The surface that this binder covered on IcmL (DotI), a Legionella protein, had two parts: a helical face carrying both hydrophobic and charged side chains, and a neighboring β-strand near the C-terminus. The binder was a nanobody of 125 residues.

Target sequence: MRSKITALLLFFFLSSTYADDTTTKVGNWAQQVLMDTLSASYRDTPADIEEVQKNFLPEAWGPMHLFFLDKRVQINEEKLTLHPQIRTTPAVIESNNCSVSPCWQVKQSFNIPELSLTIDFTLQIVPASVVKKATSPFLIQSLSIVMHND

Starting nanobody: EVQLVESGGGVVQPGGSLRLSCAASGFTFRYYAMSWVRQAPGKGPEWVSSILSSGDTTLYADSVKGRFTISRDNSKNTLYLQMNSLRPEDTALYYCARDPHEITPGGRRDSGDHSSQGTLVTVSS

A model of the two together, with the target as the first chain:
């Protein structure tokens, strides 16, 4: 019975580790998605945009799309390719502000030197199981953007 | 330095019209979204309308949809607000603001990082 008691104790520790692993995976995933999305170029094709858009549910894509519609004039006129810089590490907490559970809030900030911007994101993230044919482990359900001109 | 100077306020009867202008200088106007914000006596700021940098996309508060029209002329560095069918509740200090700093689900915008001093619009019988 030593293995059953040990398994119970290990299960508690592993459960704790799994919760930390999941929040770490959510944060790392969200960071990579935002880095990919913010790495816009005047040369972007519709296929390039579609690839990043797949990570967003429609409610979340709205704000992101408005950001790029607004910045497109400068990006195109100055022929920019953006090189976002990570300003903060992802701050991840469990959230109840989603239509499903589990749900995570991620907060993270980036600099975009080419636009002289600092951008603060707040994301609500859900498991990709909310859609039938997800190509990622998670999806962004909603987001808000706060911009600061440098 | 960024400067926004508005004009066109005044006193008008209910049902009347006014056109506000906002002259911009000190920045590349065509690169920035612009907004109109109003503040009625004793109340906090209320977002009225926004227009994206190219002028192709406009957004309105529900309280003004169908009555107000935002526009811009990037060659003249000027933002406009055409206000029709004015009501007493439209009475407020109106000011323009550059580059809304917050974007939320649904596309609503906050006031920007720079704003003008404001022009008073009074709608009274």
């Amino acid at each position: 019975m030593r293995s059953k008691i040990t398994a119970l104790l290990l299960f508690f520790f592993l459960s704790s580790t799994y919760a930390d692993d999941t929040t770490t995976k959510v944060g790392n995933w969200a960071q990579q998605v935002l880095m990919d999305t913010l790495s816009a170029s005047y040369r972007d094709t519709p296929a390039d945009i579609e690839e990043v858009q797949k990570n967003f549910l429609p409610e979340a894509w709205g704000p992101m799309h408005l950001f790029f519609l607004d910045k497109r004039v400068q990006i195109n006129e100055e022929k920019l390719t953006l090189h976002p810089q990570i300003r903060t590490t992802p701050a991840v907490i469990e959230s109840n502000n989603c239509s499903v559970s589990p749900c995570w809030q991620v907060k993270q900030s980036f600099n975009i030197p080419e636009l002289s911007l600092t951008i603060d994101f707040t994301l609500q993230i859900v498991p990709a199981s909310v859609v039938k044919k997800a190509t990622s482990p998670f999806l962004i359900q909603s987001l808000s953007i706060v911009m600061h001109n440098d | 330095e960024v400067q926004l100077v508005e004009s066109g306020g005044g006193v008008v009867q209910p049902g009347g019209s006014l056109r506000l202008s906002c002259a911009a200088s000190g920045f590349t106007f065509r690169y920035y979204a612009m907004s109109w914000v109003r503040q009625a006596p004793g109340k906090g700021p209320e977002w009225v309308s926004s227009i994206l940098s190219s002028g192709d996309t406009t957004l309105y508060a529900d309280s003004v949809k169908g009555r107000f029209t935002i526009s811009r002329d990037n060659s003249k560095n000027t933002l406009y607000l055409q206000m029709n069918s004015l009501r007493p509740e439209d009475t407020a200090l109106y000011y323009c603001a550059r580059d809304p700093h917050e974007i939320t689900p649904g596309g609503r915008r906050d006031s920007g990082d720079h704003s003008s001093q404001g022009t008073l619009v009074t709608v009274s019988s």

All structures and effects on binding described here were computed, not measured. Residues were numbered sequentially along each chain, without an antibody numbering scheme.

At the outset, the nanobody's CDR1 and CDR2 loops lay against the helical face, while CDR3 reached both helix and strand. Each mutant was built from and compared with the best design so far, called the reference.

The first mutation, Arg108→Ile, replaced a CDR3 residue that had no stable contact with the target. In silico, it raised affinity, and the mutant became the reference. The isoleucine found no lasting partner either, but binder His101 now rested against target Val146, and binder Pro105 against target Pro63. The benefit may have been indirect, arising from how the loop settled.

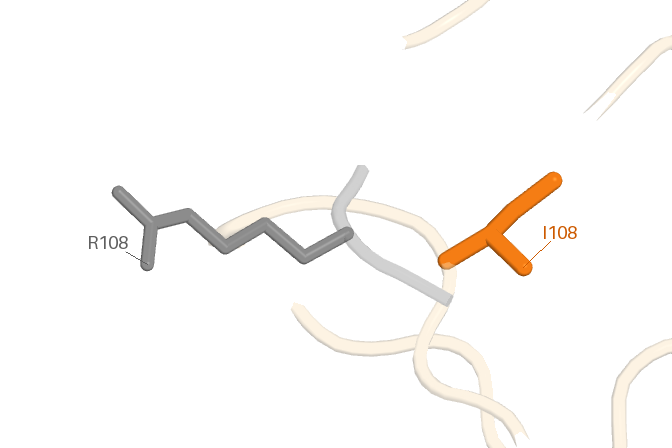
Arg108→Ile, with the old side chain gray and the new one orange; target residues, blue in other close-ups, were too distant to draw. The close-ups each come from a single predicted structure, whose polar contacts are dashed; a bond that most other predictions lack is treated as absent in the text.

Ala33→Met enlarged a binder residue whose backbone hydrogen-bonded to target Asp70. The predicted verdict for binding was improvement, and the mutation was carried forward with Ile108. Methionine kept the backbone bond and also laid its side chain against Asp70, although binder Arg30 and His101 lost some packing. A flexible, uncharged chain probably filled space that alanine had left empty.

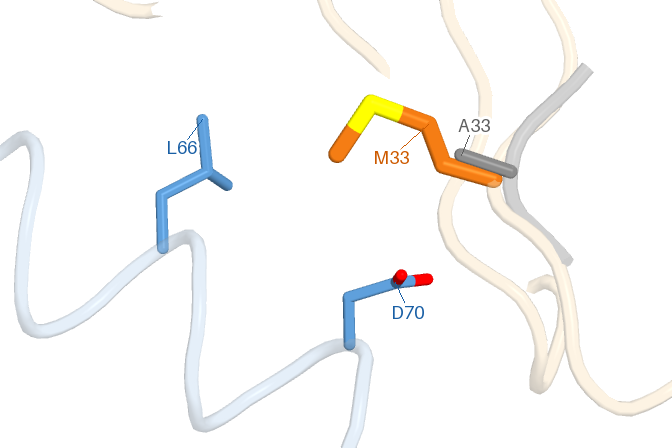
Ala33→Met beside target Leu66 and Asp70.

Ser53→Thr added a methyl group to a CDR2 serine that hydrogen-bonded to target Asp70 through both its backbone and its hydroxyl. Predicted affinity was reduced, and serine stayed. Threonine touched target Val73 but lost the bonds to Asp70, and binder Leu52 also came away from that aspartate. Although the hydroxyl remained, a branched side chain apparently could not present it in the same geometry.

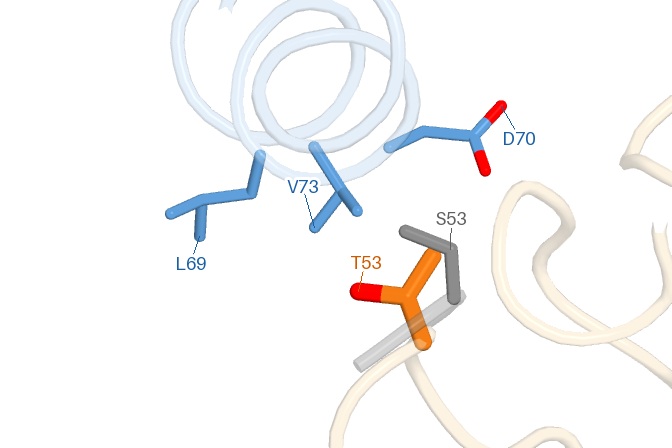
Ser53→Thr with target Leu69, Asp70 and Val73.

Tyr31→Asp replaced a CDR1 tyrosine that lay across target Val73, Gln74, Glu77 and Glu78 and hydrogen-bonded to the glutamates. In the prediction, this mutant looked like a far worse binder than the reference. It could not be placed reliably on the target, so no new contacts could be read. Removing a broad ring and bringing a negative charge toward the glutamates were both plausible causes.

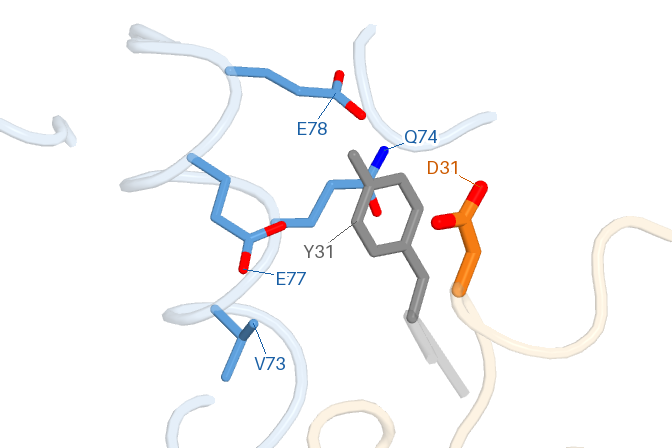
Tyr31→Asp with target Val73, Gln74, Glu77 and Glu78.

Asp99→Lys reversed a charge in CDR3. The aspartate sat near the like charge of target Asp70, formed a salt bridge with target Lys71, touched Met147 and hydrogen-bonded to Asn149. In this model, the mutation appeared to leave the nanobody worse at binding. Lysine only grazed target Asn149, suggesting that any relief of repulsion did not repay the lost interactions.

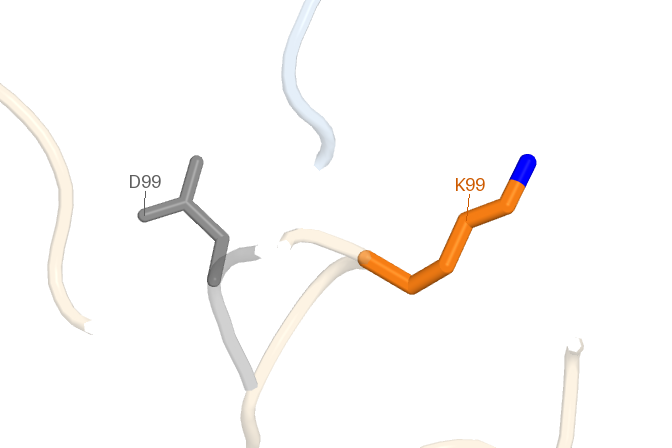
Asp99→Lys, with the old binder superimposed on the new pose and no target residue near enough to draw.

Leu59→Asp/Ile103→Met changed two hydrophobic binder residues. Leu59 had touched target Leu66, while Ile103 had contacted target Pro63, Phe67 and Met147 and paired its backbone with Ile145. The computed effect on binding was detrimental, and neither mutation was kept. Asp59 had no stable partner; Met103 retained the backbone bond and touched target Leu66 and Phe67. Binder Asp99 also lost its salt bridge. Poorer hydrophobic packing was a reasonable explanation, but the cost could not be assigned to either mutation.

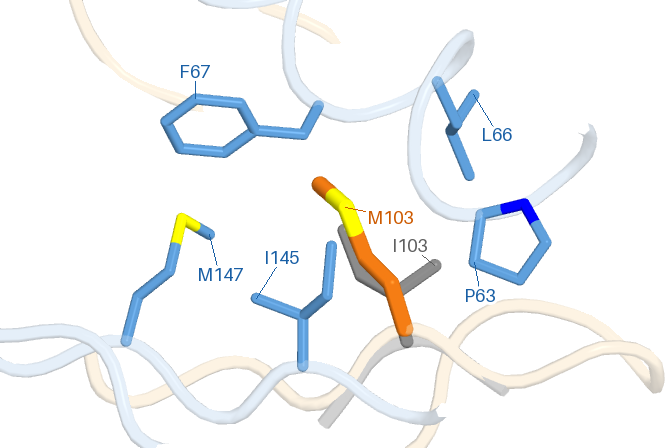
Ile103→Met among target Pro63, Leu66, Phe67, Ile145 and Met147.

Leu59→Phe put an aromatic ring in place of the same binder leucine beside target Leu66. In silico, it lowered affinity for the target. Phenylalanine still touched Leu66, so the contacts did not explain the result. Hydrophobic character alone seemed insufficient here.

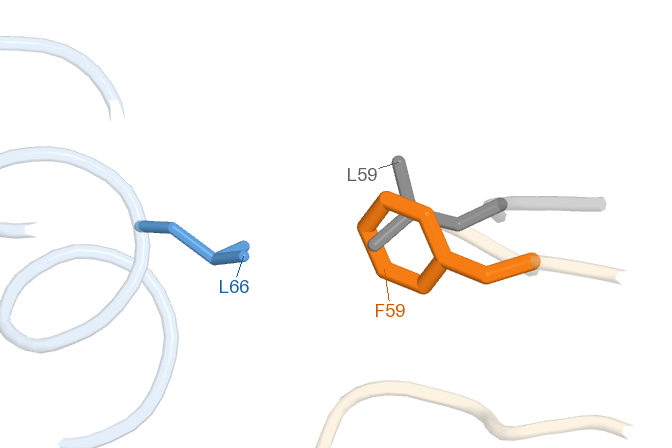
Leu59→Phe next to target Leu66.

Met33→Arg introduced a positive charge where the binder's methionine leaned on target Asp70 and bonded to it through the backbone. The predicted verdict was severe impairment. Yet arginine preserved those contacts and added a salt bridge to Asp70, while binder Pro100 lost its packing with target Met147. Stripping water from a bulky charged group may have cost more than the ion pair returned.

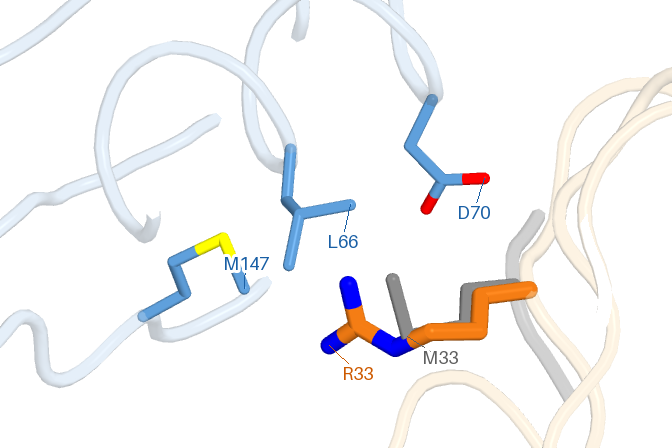
Met33→Arg with target Leu66, Asp70 and Met147.

Ser53→Tyr placed a large ring at the binder serine that hydrogen-bonded to target Asp70. Predicted affinity was greatly reduced. No dependable arrangement of the complex emerged. Taken with the threonine mutant, this suggested a site that needed a small side chain, for which another hydroxyl-bearing residue was no substitute.

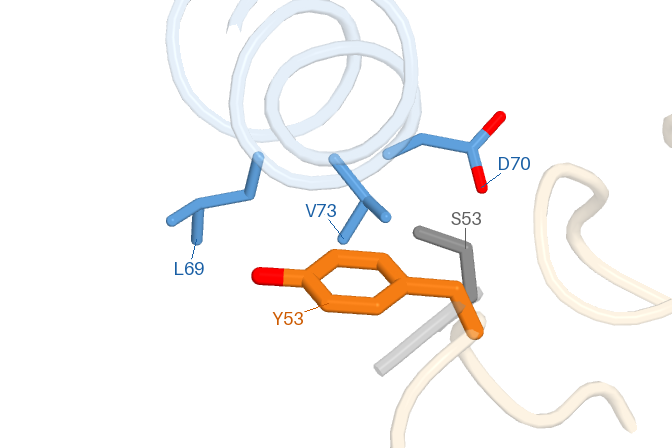
Ser53→Tyr with target Leu69, Asp70 and Val73.

Tyr31→Asn exchanged the binder's ring over target Val73, Gln74, Glu77 and Glu78 for a small neutral amide. The modelled mutant looked like a much poorer binder than the reference. Asparagine reached only Gln74, and binder Met33 lost its backbone bond to target Asp70; new packing by binder Tyr32 and Ile108 did not compensate. Since a neutral replacement also fared badly, the tyrosine's size and reach probably mattered, beyond any repulsion suffered by aspartate.

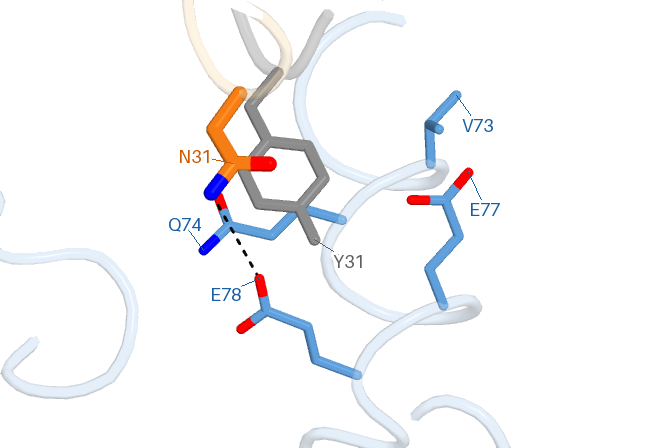
Tyr31→Asn with target Val73, Gln74, Glu77 and Glu78.

Ile108→Glu put an acid at a binder position that only brushed target Leu66. In this model, it appeared to leave the nanobody far worse at binding. Glutamate made no persistent contact, and binder Thr104 parted from target Ser144. These changes hardly explained so large an effect, but isoleucine had now outperformed residues of either charge, hinting at a preference for a nonpolar side chain.

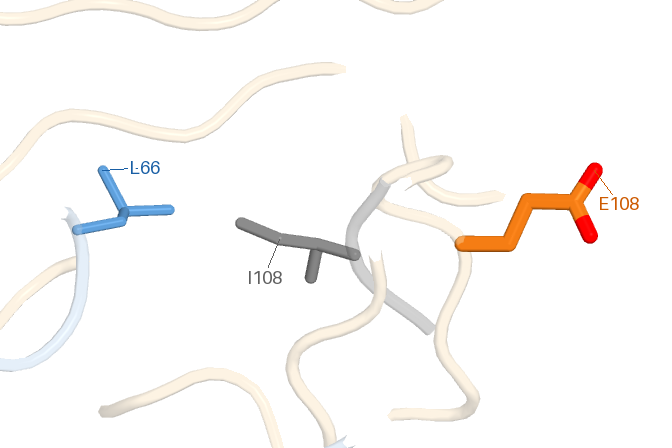
Ile108→Glu near target Leu66.

Tyr32→Asn/Pro100→Arg altered CDR1 and CDR3 together. Tyr32 had only skimmed target Asp70, Lys71 and Asn149, while Pro100 had rested on target Met147. The computed effect on binding was strongly favorable, and this mutant became the reference, retaining Met33 and Ile108. Asn32 stayed at the margin of the interface, whereas Arg100 lay against target Val146 and His148. Binder Ser53, Thr57 and His101 gained packing with target Val73, Leu69 and Met147, respectively. Binder Asp99 was no longer close to the like charge of target Asp70, though binder Met33 lost its hold on that residue. Arginine's long chain may have improved the fit along the strand, but neither mutation was tested alone, so the credit belonged to the pair.

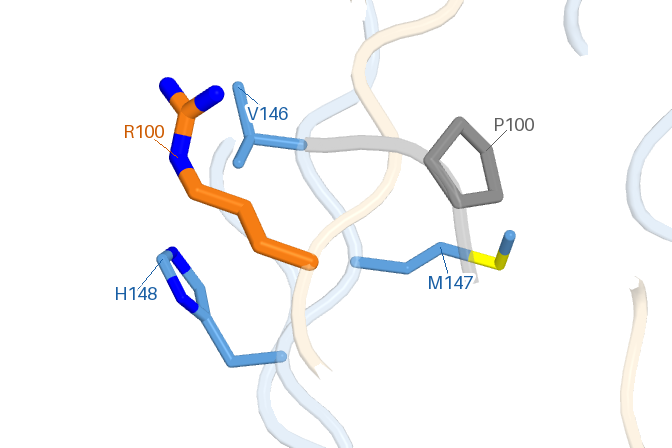
Pro100→Arg with target Val146, Met147 and His148, the old binder superimposed on the new pose.

His101→Asn/Pro105→Ala changed two CDR3 residues along the strand. His101 had met target Met147 through packing and a backbone hydrogen bond, and Pro105 had touched target Leu143. In silico, the pair lowered affinity, and the reference stood. Asn101 made only glancing contact with the strand, while Ala105 lay against target Glu59 and Pro63. Loosening of the loop from the strand was a likely cause, to which either mutation could have contributed.

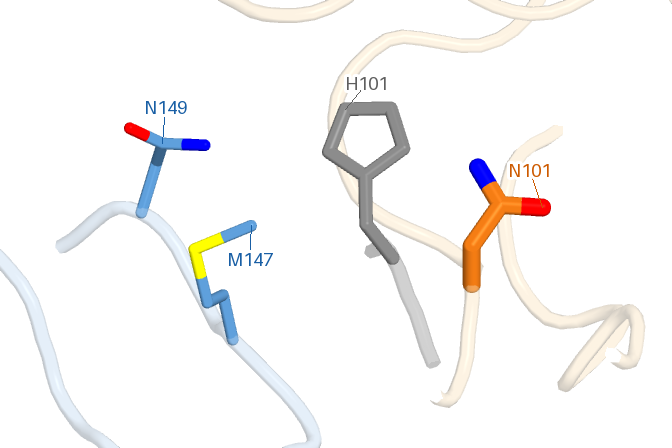
His101→Asn with target Met147 and Asn149.

Asp110→Val removed a binder charge that had no regular partner on the target. The predicted verdict was essentially no change, and the mutation was not kept. Valine also made no lasting contact. Elsewhere, binder Met33 regained packing with target Asp70, and binder Arg100 traded its contact with target Val146 for a backbone bond to Met147. Position 110 probably lay too far outside the interface to matter much.

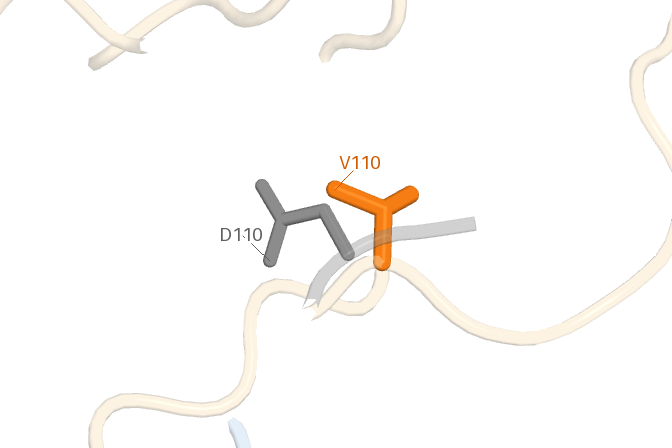
Asp110→Val, with no target residue near enough to draw.

Met33→Arg/Pro105→Ala revisited two binder mutations. In this reference, Met33 only grazed target Asp70 and Met147, and Pro105 rested on target Leu143. Predicted affinity was sharply reduced. Arginine again formed a salt bridge with Asp70, and alanine touched target Glu59, while binder Thr57 and His101 lost packing and Ile103 gained some. The earlier single mutant made Arg33 a natural suspect, although alanine's share remained unknown.

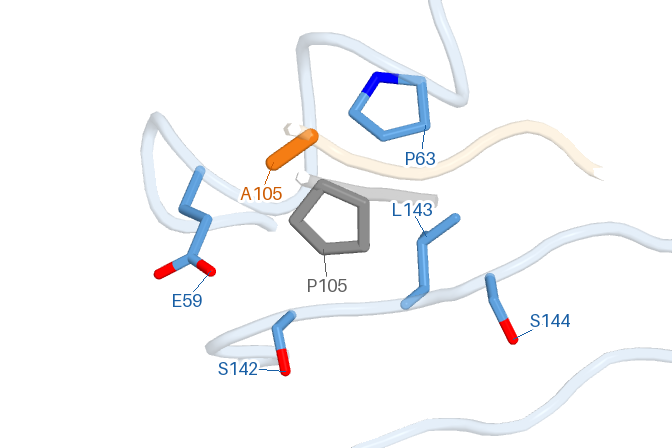
Pro105→Ala with target Glu59, Pro63, Ser142, Leu143 and Ser144.

His101→Thr/Ile108→Tyr replaced the binder histidine paired with target Met147 and the isoleucine at the fringe of target Leu66. The mutant looked, by computation, like a far worse binder than the reference. Threonine kept both the backbone bond and the packing, and tyrosine found no stable partner. However, binder Ser53, Thr57 and Leu59 all lost packing against the helix, suggesting that the two CDR3 changes, separately or together, had shifted how the nanobody sat.

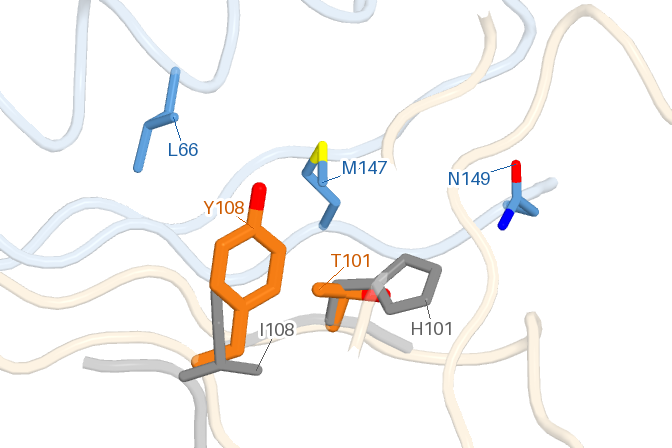
His101→Thr/Ile108→Tyr with target Leu66, Met147 and Asn149.

Pro105→Asp put a charge in place of the binder proline that touched target Leu143. In this model, it appeared to leave binding about the same, and proline was retained. Aspartate rested against target Pro63 instead. This part of the loop seemed able to exchange one contact for another at little cost.

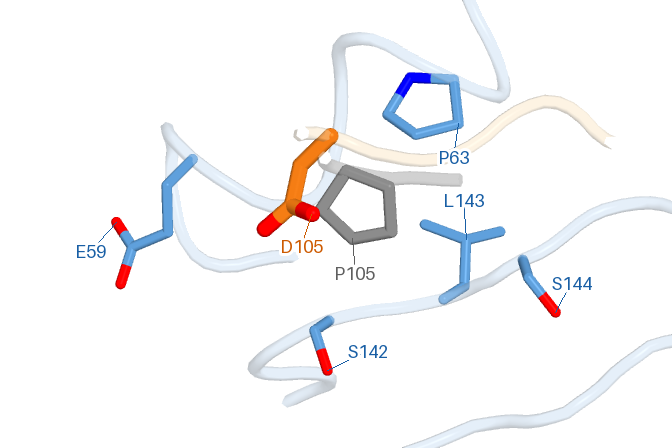
Pro105→Asp with target Glu59, Pro63, Ser142, Leu143 and Ser144.

Arg100→Trp/His101→Phe placed large hydrophobic rings where the binder's arginine touched target Val146 and His148 and its histidine paired with target Met147. The computed effect on binding was strongly detrimental. Both new residues preserved those contacts, and tryptophan added a hydrogen bond to His148. Binder Leu59 lost target Leu66, while binder Ile108 gained it and Met33 regained target Asp70. The contacts did not account for the decline, a reminder that an added hydrogen bond need not improve a design.

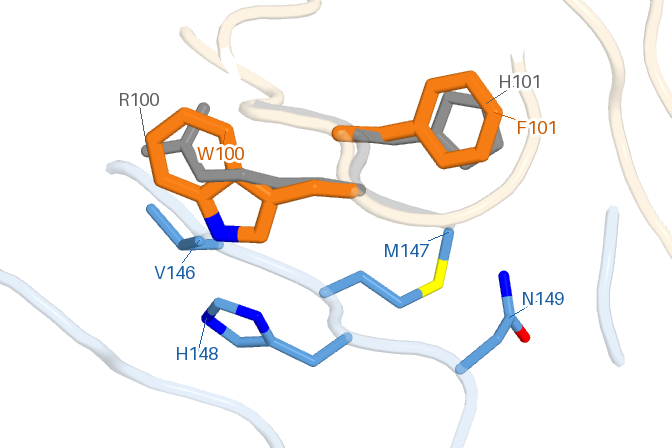
Arg100→Trp/His101→Phe with target Val146, Met147, His148 and Asn149.

The best design overall therefore carried Tyr32→Asn/Ala33→Met/Pro100→Arg/Arg108→Ile. It was predicted to bind far better than the starting nanobody, and its interface was modelled with confidence.

Final nanobody: EVQLVESGGGVVQPGGSLRLSCAASGFTFRYNMMSWVRQAPGKGPEWVSSILSSGDTTLYADSVKGRFTISRDNSKNTLYLQMNSLRPEDTALYYCARDRHEITPGGIRDSGDHSSQGTLVTVSS

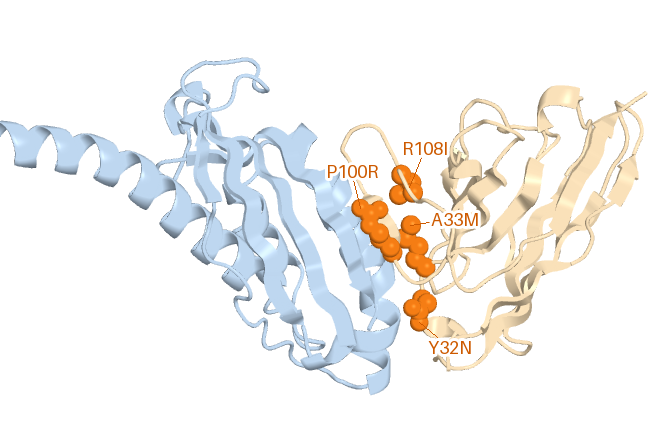
The whole final complex, with the target pale blue, the binder pale orange and the side chains that differed from the start as orange spheres.

Taken together, the predictions favored a binder that held the helix and the strand at once. On the helical face, they favored tyrosine at binder position 31, spanning target Val73, Gln74, Glu77 and Glu78, and a small serine at 53, hydrogen-bonded to target Asp70. Binder Leu52, Thr57 and Leu59 covered target Leu66 and Leu69, with leucine preferred to phenylalanine at 59. Along the strand, binder Asp99, His101 and Ile103 made backbone hydrogen bonds to target Asn149, Met147 and Ile145, respectively, and binder Arg100, favored in combination with Asn32, lay over target Val146 and His148. Uncharged methionine at binder position 33 and isoleucine at 108 were preferred despite little direct contact in the final complex, while 105 tolerated aspartate and 110 valine.

The predictions argued against shrinking binder residue 31, enlarging 53, reversing the charge at 99 or placing a charge at 108. Every replacement of His101 was also disfavored, including the one that set bulky aromatics at both 100 and 101, though each came with a second mutation. Arginine at 33 was likewise a choice to avoid, even though it formed a salt bridge with the target.